The surface covered by this antibody was a patchwork of loops, strands and a little helix on a lipocalin-like domain-containing protein. Every structure and binding effect described here was computed, not measured, and may be mistaken.

The target: MKKSIIFCALLVLFCSCSNDNIKAVTTDYQGKWELYQMSGNIPNGETTGAAMEWQEYYFFNTDGSFTKSRTRNGTKTEISGTYIITKIQEESFLELTYKTNSELIGSCYGNNKEELTILPNSVLSSSWKNCDGPGLEYKKTN

The starting antibody, as heavy and light variable domains: VH: QVQLVQSGAEVKKPGSSVKVSCKVSGGSIKSLSINWVRQAPGQGLEWMGRIIPKRGITNYAQKFQGRVTITADESTSTAYMELSSLRSEDTAVYYCARLNTWDYETIWGQGTMVTVSS VL: DIQMTQSPSSLSASVGDRVTITCQASQDLYPKLNWYQHKPGKAPNLLISDAHRLATGVPSRFSGSGSGTHFTFTISSLQPEDIATYYCQHNLGSAYRTFGQGTKLEIK

Predicted structure:
């Protein structure tokens, strides 16, 4: 009985090795994150709800996998990949890596990766706006 | 209002280098992607490359790879494009720009004429 | 590098004509292709994004179609103010912004 408890505690201690770069457990982001606001045609031209040019969500899983779904003009497209939490300078992100290339990838980097900045109040914000893409903001809905 | 203000015209000899500056005023350089585009006399627009100053990430057109270097200095809010090993074919007006592909209106610098003559 | 070839390189048309310009890419762009208008002495102006999306404030006589490697830009009824050079530009992967060689449009 005590040996099993000590083993579990040792596993926790090994996972807690003093390195601030140890990636966070992805359970905090599990669930559905829906696009709630698009911006980018003109200043103060944000759209929400049905007025948005497309509907979109991510579903993040605890195993570090995800699905991205976009519905545009009645057509639903889905793609998947894996994600980690990373920090660059003073900003924290979900870094998404896709299995295949897709038009759904909103990236500035010419690769199969995407960044969602972690903001206060359970908001994820796409970095695509940094290279002339749309502003895309997501809220957790489940 | 964000503006892009470029350095003045330059006359250069073949084989030398030129460095054109692009100062961002009315906003933060870290909120922009800065593209460099040139137009030679009687020719079309030619995209050279860009920088994302927030991440320091650069991408260059293959034609200019190895001759162009694009940088940004956050402390002066200024981007730079340096073109080396100049040839007469490099005579052009050089622009820095925020290219609108989806969101905000396009913002262009006033252009910098670079003349390469022997 | 992705090669972008516009056809024709130049054309002349009368006011009221339907004008069509094509752009061919060396690889699949999906819909990641834009159309710009450039008038001498002015900054280039975005007309069409993502092959089909009309930019805000652009007249409805301008349109775009296509996906993959073949794209079409159309002016349904040419107006005098449409004298310009027109460029396709890909934005595949959002890292590169290569322009086609341009199509110079003149009024007869």
């Amino acid at each position: 009985m005590k040996k099993s408890i000590i083993f579990c505690a040792l596993l926790v201690l090994f996972c807690s090795c003093s390195n601030d770069n140890i990636k966070a457990v992805t359970t905090d982001y599990q669930g559905k994150w829906e696009l709630y606001q698009m911006s980018g045609n003109i200043p103060n031209g944000e759209t929400t709800g049905a007025a948005m040019e497309w509907q979109e969500y991510y579903f993040f899983n605890t195993d570090g996998s995800f699905t991205k779904s976009r519905t545009r003009n009645g057509t639903k497209t889905e793609i998947s990949g894996t994600y980690i939490i990373t920090k660059i300078q003073e900003e924290s992100f979900l870094e998404l890596t896709y299995k295949t290339n897709s038009e759904l990838i909103g990236s500035c980097y010419g690769n199969n990766k995407e960044e969602l900045t972690i903001l206060p109040n359970s908001v994820l914000s796409s970095s695509w706006k940094n290279c002339d893409g749309p502003g895309l903001e997501y809220k957790k809905t489940n | 209002q964000v503006q892009l203000v470029q350095s003045g015209a330059e006359v250069k000899k073949p084989g030398s280098s030129v460095k054109v500056s692009c100062k961002v005023s009315g906003g933060s350089i870290k909120s922009l992607s800065i593209n460099w585009v040139r137009q030679a006399p009687g020719q079309g627009l030619e995209w050279m490359g860009r920088i994302i100053p927030k991440r320091g990430i650069t991408n260059y057109a293959q034609k200019f790879q190895g001759r162009v270097t694009i940088t940004a200095d956050e402390s002066t809010s200024t981007a730079y494009m340096e073109l080396s090993s100049l040839r007469s074919e490099d005579t052009a007006v050089y622009y820095c720009a925020r290219l609108n592909t989806w969101d905000y209106e396009t913002i262009w610098g006033q252009g910098t004429m670079v003349t390469v003559s022997s | 590098d992705i090669q972008m070839t516009q056809s024709p390189s130049s054309l002349s048309a009368s006011v009221g004509d339907r004008v069509t310009i094509t752009c061919q890419a060396s690889q699949d762009l999906y819909p990641k292709l834009n159309w710009y208008q450039h008038k001498p002495g002015k900054a280039p102006n975005l007309l069409i994004s993502d092959a089909h999306r009309l930019a805000t404030g652009v007249p409805s006589r301008f349109s775009g179609s296509g996906s993959g490697t073949h794209f079409t830009f159309t002016i349904s009824s040419l107006q005098p103010e449409d004298i310009a050079t027109y460029y396709c530009q890909h934005n595949l992967g959002s890292a590169y912004r290569t322009f086609g060689q341009g199509t110079k449009l003149e009024i007869k």

Numbering runs sequentially along each chain. Antibody residues are labelled heavy or light, and all others belong to the target.

## Design 1: heavy Asp103 to Glu

We began in CDR-H3, where heavy Asp103 only grazed Gly40, Asn41 and Ile42. The Glu variant was predicted to keep roughly the strength of the starting design, which remained the best design so far. The longer side chain rested against Gly40 and Asn41 and hydrogen-bonded to the Asn41 backbone, while heavy Arg55 lost contact with Phe93. Gains and losses may have cancelled.

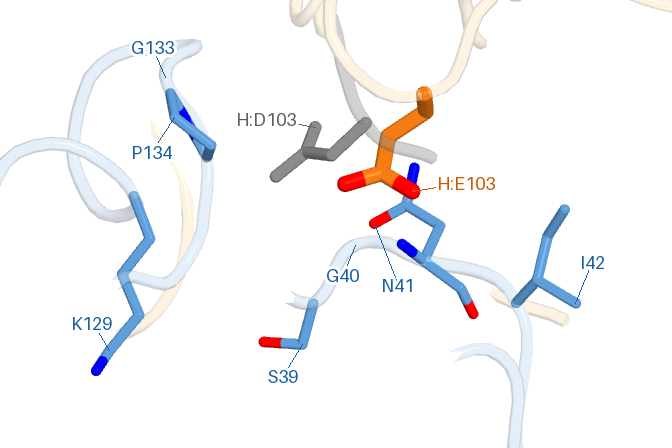
Heavy Asp103 to Glu near Gly40, Asn41 and Ile42, with the old side chain gray, the new one orange and target residues blue. Dashes in these pictures mark polar contacts in a single prediction; only those that persist from model to model count as bonds in the text.

## Design 2: light Tyr30 to Phe

Light Tyr30, in CDR-L1, lay against Glu103. With Phe in its place, binding was presumably enhanced, and this became the best design so far. The ring now covered Asn101 and Ser102 as well. Shedding the hydroxyl probably let it settle along the loop without burying a polar group.

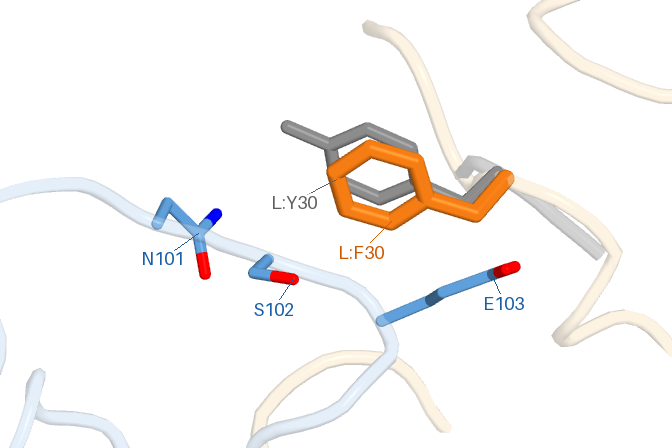
Light Tyr30 to Phe beside Asn101, Ser102 and Glu103.

## Design 3: heavy Leu32 to Phe, Arg55 to Phe and Thr106 to Gly

Heavy Leu32 brushed Asn130, heavy Arg55 in CDR-H2 formed salt bridges with Glu91 and Glu115, and heavy Thr106 had no lasting contact. In the prediction, these mutations together hurt binding badly, and we set them aside. No reliable bound arrangement emerged. Losing the salt bridges was one plausible cause, but Gly could also have loosened the base of CDR-H3.

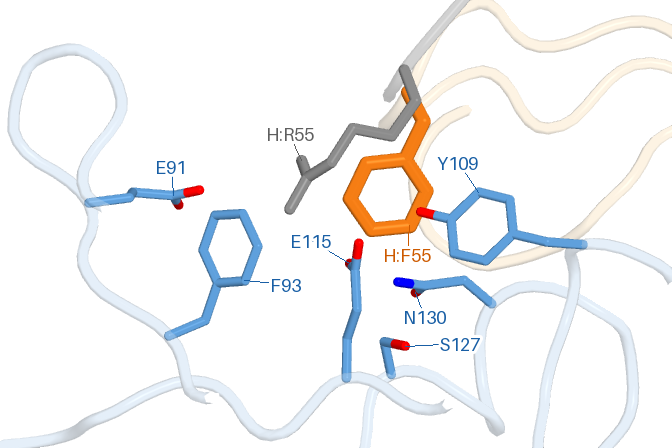
Heavy Arg55 to Phe, shown with Glu91, Phe93 and Glu115.

## Design 4: heavy Arg55 to Phe

Here the partner of Glu91 and Glu115 was changed alone. The variant's predicted affinity was lower than that of the best design so far. The ring lay on Ser127 and Asn130, which apparently could not replace two salt bridges. Still, the drop was smaller than in design 3, suggesting that the other mutations had contributed there.

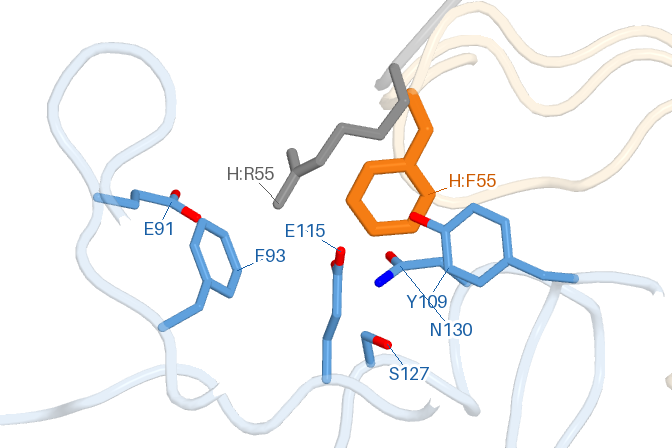
Heavy Arg55 to Phe among Glu91, Glu115, Ser127 and Asn130.

## Design 5: heavy Arg50 to Pro

Heavy Arg50, in CDR-H2, hydrogen-bonded to the backbone of Cys108. The modelled interaction of the Pro variant lost strength against the best design so far. Pro made no stable contact, and the backbone bond between light Gly93 and Gly110 vanished too. Pro cannot donate a hydrogen bond, and it may also have distorted the antibody's backbone.

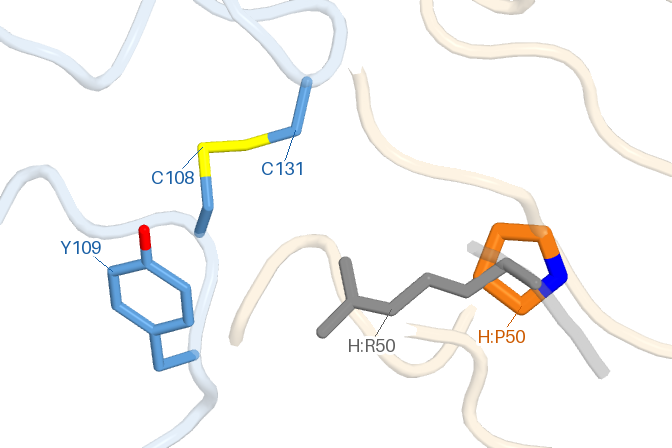
Heavy Arg50 to Pro near Cys108, Tyr109 and Cys131.

## Design 6: heavy Leu32 to Met, Ser33 to Phe and Asn100 to Asp

Heavy Leu32 skimmed Asn130, heavy Ser33 shared a backbone hydrogen bond with Asn130 and touched Cys131, and heavy Asn100 sat against Asp132. With all three mutations applied, predicted binding was reduced. The Met made no lasting contact, the Phe reached Cys108 but lost the backbone bond, and the Asp hardly met the target. Crowding by the ring or repulsion from Asp132 could have been responsible.

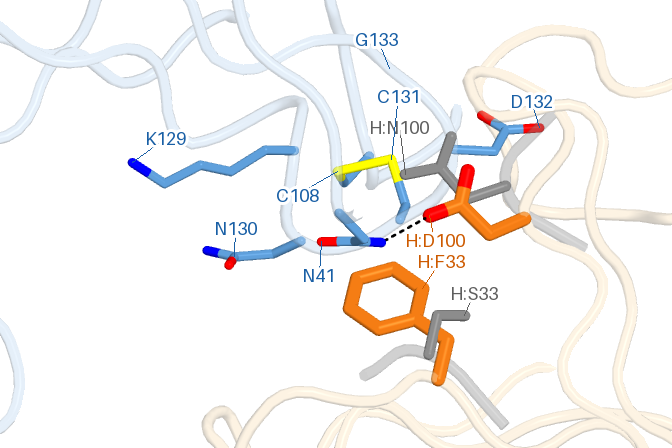
Heavy Ser33 to Phe and Asn100 to Asp around Asn130, Cys131 and Asp132.

## Design 7: heavy Thr101 to Tyr

In CDR-H3, heavy Thr101 made only glancing contact with Asp132. Tyr looked about neutral for computed binding, so we kept Thr. The ring spread over Trp128, Gly133 and Pro134, while heavy Trp102 lost its hydrogen bond to the Ser39 backbone. There was apparently room for bulk here, but little reward.

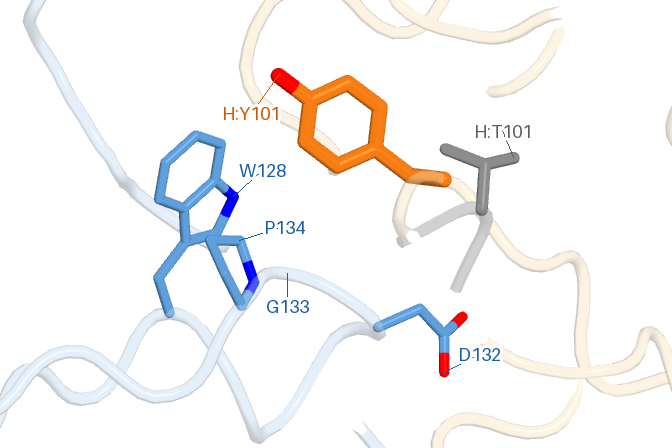
Heavy Thr101 to Tyr beside Trp128, Asp132, Gly133 and Pro134.

## Design 8: light Ala95 to Tyr

Light Ala95, in CDR-L3, nestled against Tyr109. The Tyr variant's expected affinity was lower than that of the best design so far. The new ring found no stable partner, perhaps because a space that suited a methyl group forced it away.

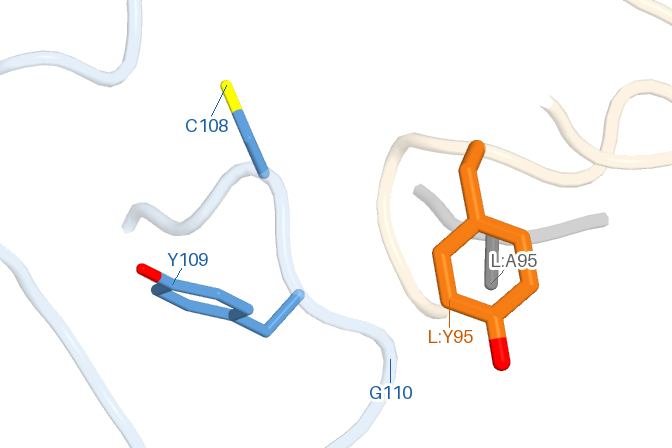
Light Ala95 to Tyr near Cys108, Tyr109 and Gly110.

## Design 9: heavy Lys54 to Ile, heavy Arg55 to Leu and light Arg97 to Ile

All three original residues made salt bridges: heavy Lys54 with Glu91, heavy Arg55 with Glu91 and Glu115, and light Arg97 with Asp132. The predicted interaction lost strength against the best design so far. Both new heavy side chains leaned on Asn130, the Leu also touching Cys108, while the light Ile had no steady partner. Hydrocarbon probably suited these acidic spots poorly, though no single mutation could be blamed.

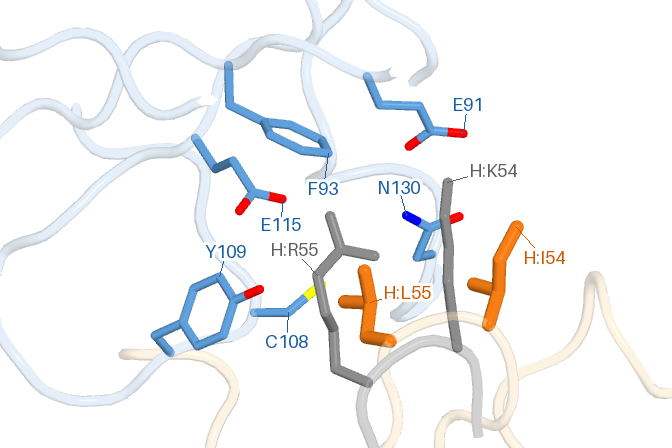
Heavy Lys54 to Ile and Arg55 to Leu near Glu91, Glu115 and Asn130.

## Design 10: heavy Arg55 to Leu

This design changed only the arginine bridging Glu91 and Glu115. With Leu there, modelled binding was reduced. Leu again lay against Cys108 and Asn130, and neighbouring heavy Lys54 lost its own salt bridge to Glu91. Since aromatic and aliphatic replacements had both fallen short, positive charge was probably what this position needed.

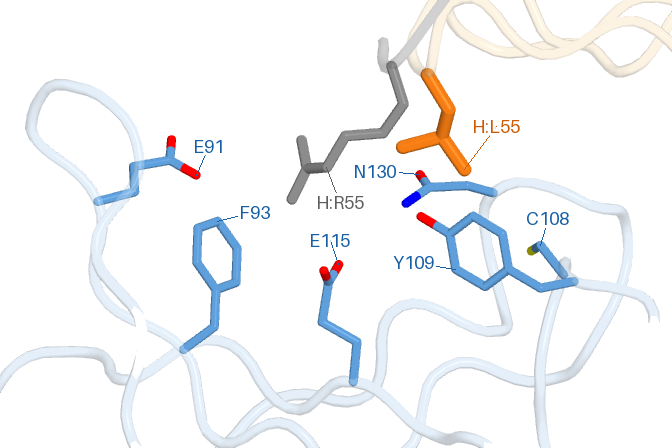
Heavy Arg55 to Leu with Glu91, Cys108, Glu115 and Asn130.

## Design 11: heavy Ile52 to Asp, Asp103 to Gly and Tyr104 to Phe

In the best design so far, heavy Ile52 rested on Cys108 and Tyr109, heavy Asp103 touched Gly40 and hydrogen-bonded to Asn41, and heavy Tyr104 had no consistent contact. The combination was predicted to hurt binding severely. No dependable complex emerged, so any explanation was tentative: Asp put charge against a nonpolar patch, and Gly removed a hydrogen-bonding side chain.

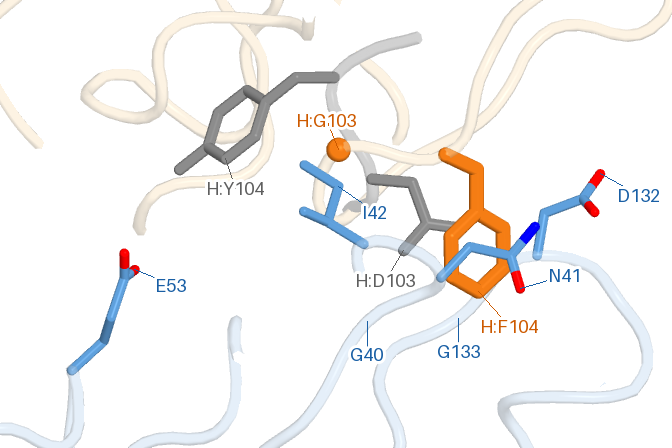
Heavy Asp103 to Gly and Tyr104 to Phe near Gly40, Asn41 and Ile42.

## Design 12: heavy Ser31 to Lys, Leu32 to Phe and Ile52 to Leu

In CDR-H1, heavy Ser31 had no lasting contact and heavy Leu32 grazed Asn130, while heavy Ile52 in CDR-H2 lay on Cys108 and Tyr109. The variant's predicted affinity was higher, making it the best design so far. The Lys brushed Lys129 and Asn130, the Phe brushed Asn130 and Asp132, and the Leu sat against Tyr109 and Asn130. A better fit around Asn130 may have outweighed the lost salt bridge between light Arg97 and Asp132, but the credit belonged to the set.

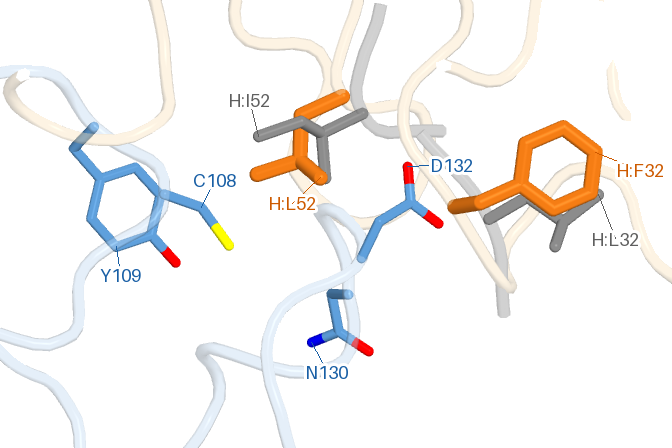
Heavy Ile52 to Leu and Leu32 to Phe around Tyr109, Asn130 and Asp132.

## Design 13: light Pro31 to Ser

Light Pro31, in CDR-L1, pressed against Glu103. The Ser variant gained predicted strength and became the best design so far. Ser scarcely reached Glu103, so its own contacts did not explain the gain. Elsewhere, heavy Asn100 hydrogen-bonded to the Lys129 backbone, light Asn91 bonded to Asp132, and a like-charge encounter between light Arg53 and Arg72 disappeared, although heavy Arg98 lost a salt bridge to Asp132. A more flexible loop may have let the antibody reseat.

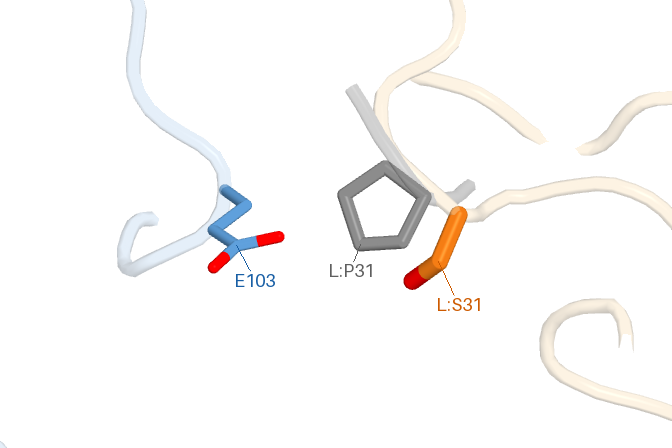
Light Pro31 to Ser beside Glu103.

## Design 14: heavy Ser33 to Ala, Leu52 to Val and Ile57 to Leu

Heavy Ser33 bonded to the Asn130 backbone and touched Cys131, heavy Leu52 lay on Asn130, and heavy Ile57 on Tyr109. With these mutations applied, binding was presumably about maintained, and we did not carry them forward. All those contacts survived, and the new Leu also reached Cys108. Ala probably sufficed because the hydrogen bond used backbone atoms.

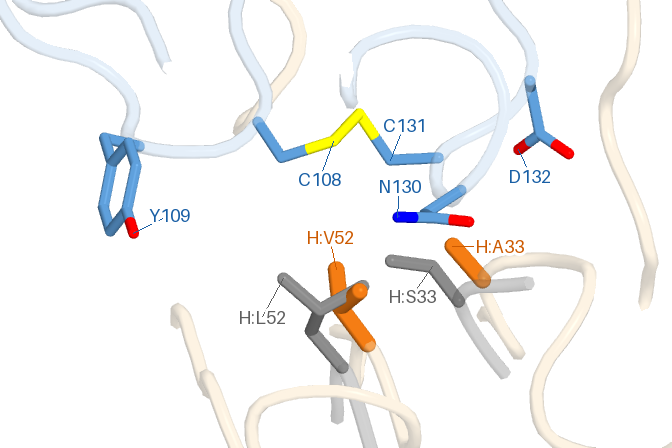
Heavy Ser33 to Ala and Leu52 to Val near Tyr109, Asn130 and Cys131.

## What the target wanted

The best overall was design 13, predicted to bind far better than the start, with a confidently modelled interface. It carried heavy Ser31 to Lys, Leu32 to Phe and Ile52 to Leu, plus light Tyr30 to Phe and Pro31 to Ser.

Its sequence: VH: QVQLVQSGAEVKKPGSSVKVSCKVSGGSIKKFSINWVRQAPGQGLEWMGRILPKRGITNYAQKFQGRVTITADESTSTAYMELSSLRSEDTAVYYCARLNTWDYETIWGQGTMVTVSS VL: DIQMTQSPSSLSASVGDRVTITCQASQDLFSKLNWYQHKPGKAPNLLISDAHRLATGVPSRFSGSGSGTHFTFTISSLQPEDIATYYCQHNLGSAYRTFGQGTKLEIK

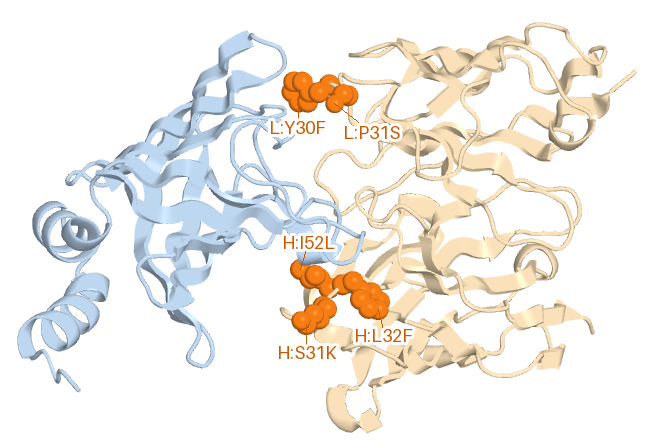
The final complex, with the target pale blue, the antibody pale orange and the changed side chains as orange spheres.

The predictions favored positive charge facing Glu91 and Glu115, supplied by heavy Lys54 and especially heavy Arg55, and they favored keeping heavy Arg50 on the Cys108 backbone. Near Tyr109 and Asn130, they suited aliphatic side chains at heavy 52 and 57 and small ones at heavy 33 and light 95. Along the loop from Asn101 to Glu103, they preferred Phe at light 30 and Ser at light 31.

Other anchors were never tested singly. Heavy Trp102 covered Met38, Trp54, Gly133 and Pro134, light Asp50 paired with Arg72, and light Arg53 with Glu53. Heavy Asn100 and Thr101 joined light Asn91, Ser94 and Arg97 in a polar network around Asp132.

The predictions argued against trading the heavy Arg55 salt bridges for hydrophobic contact, against Pro at heavy 50 and against a large ring at light 95. Less certainly, since these came only in combinations, they discouraged acids at heavy 52 or 100, bulk at heavy 33 and Gly in CDR-H3.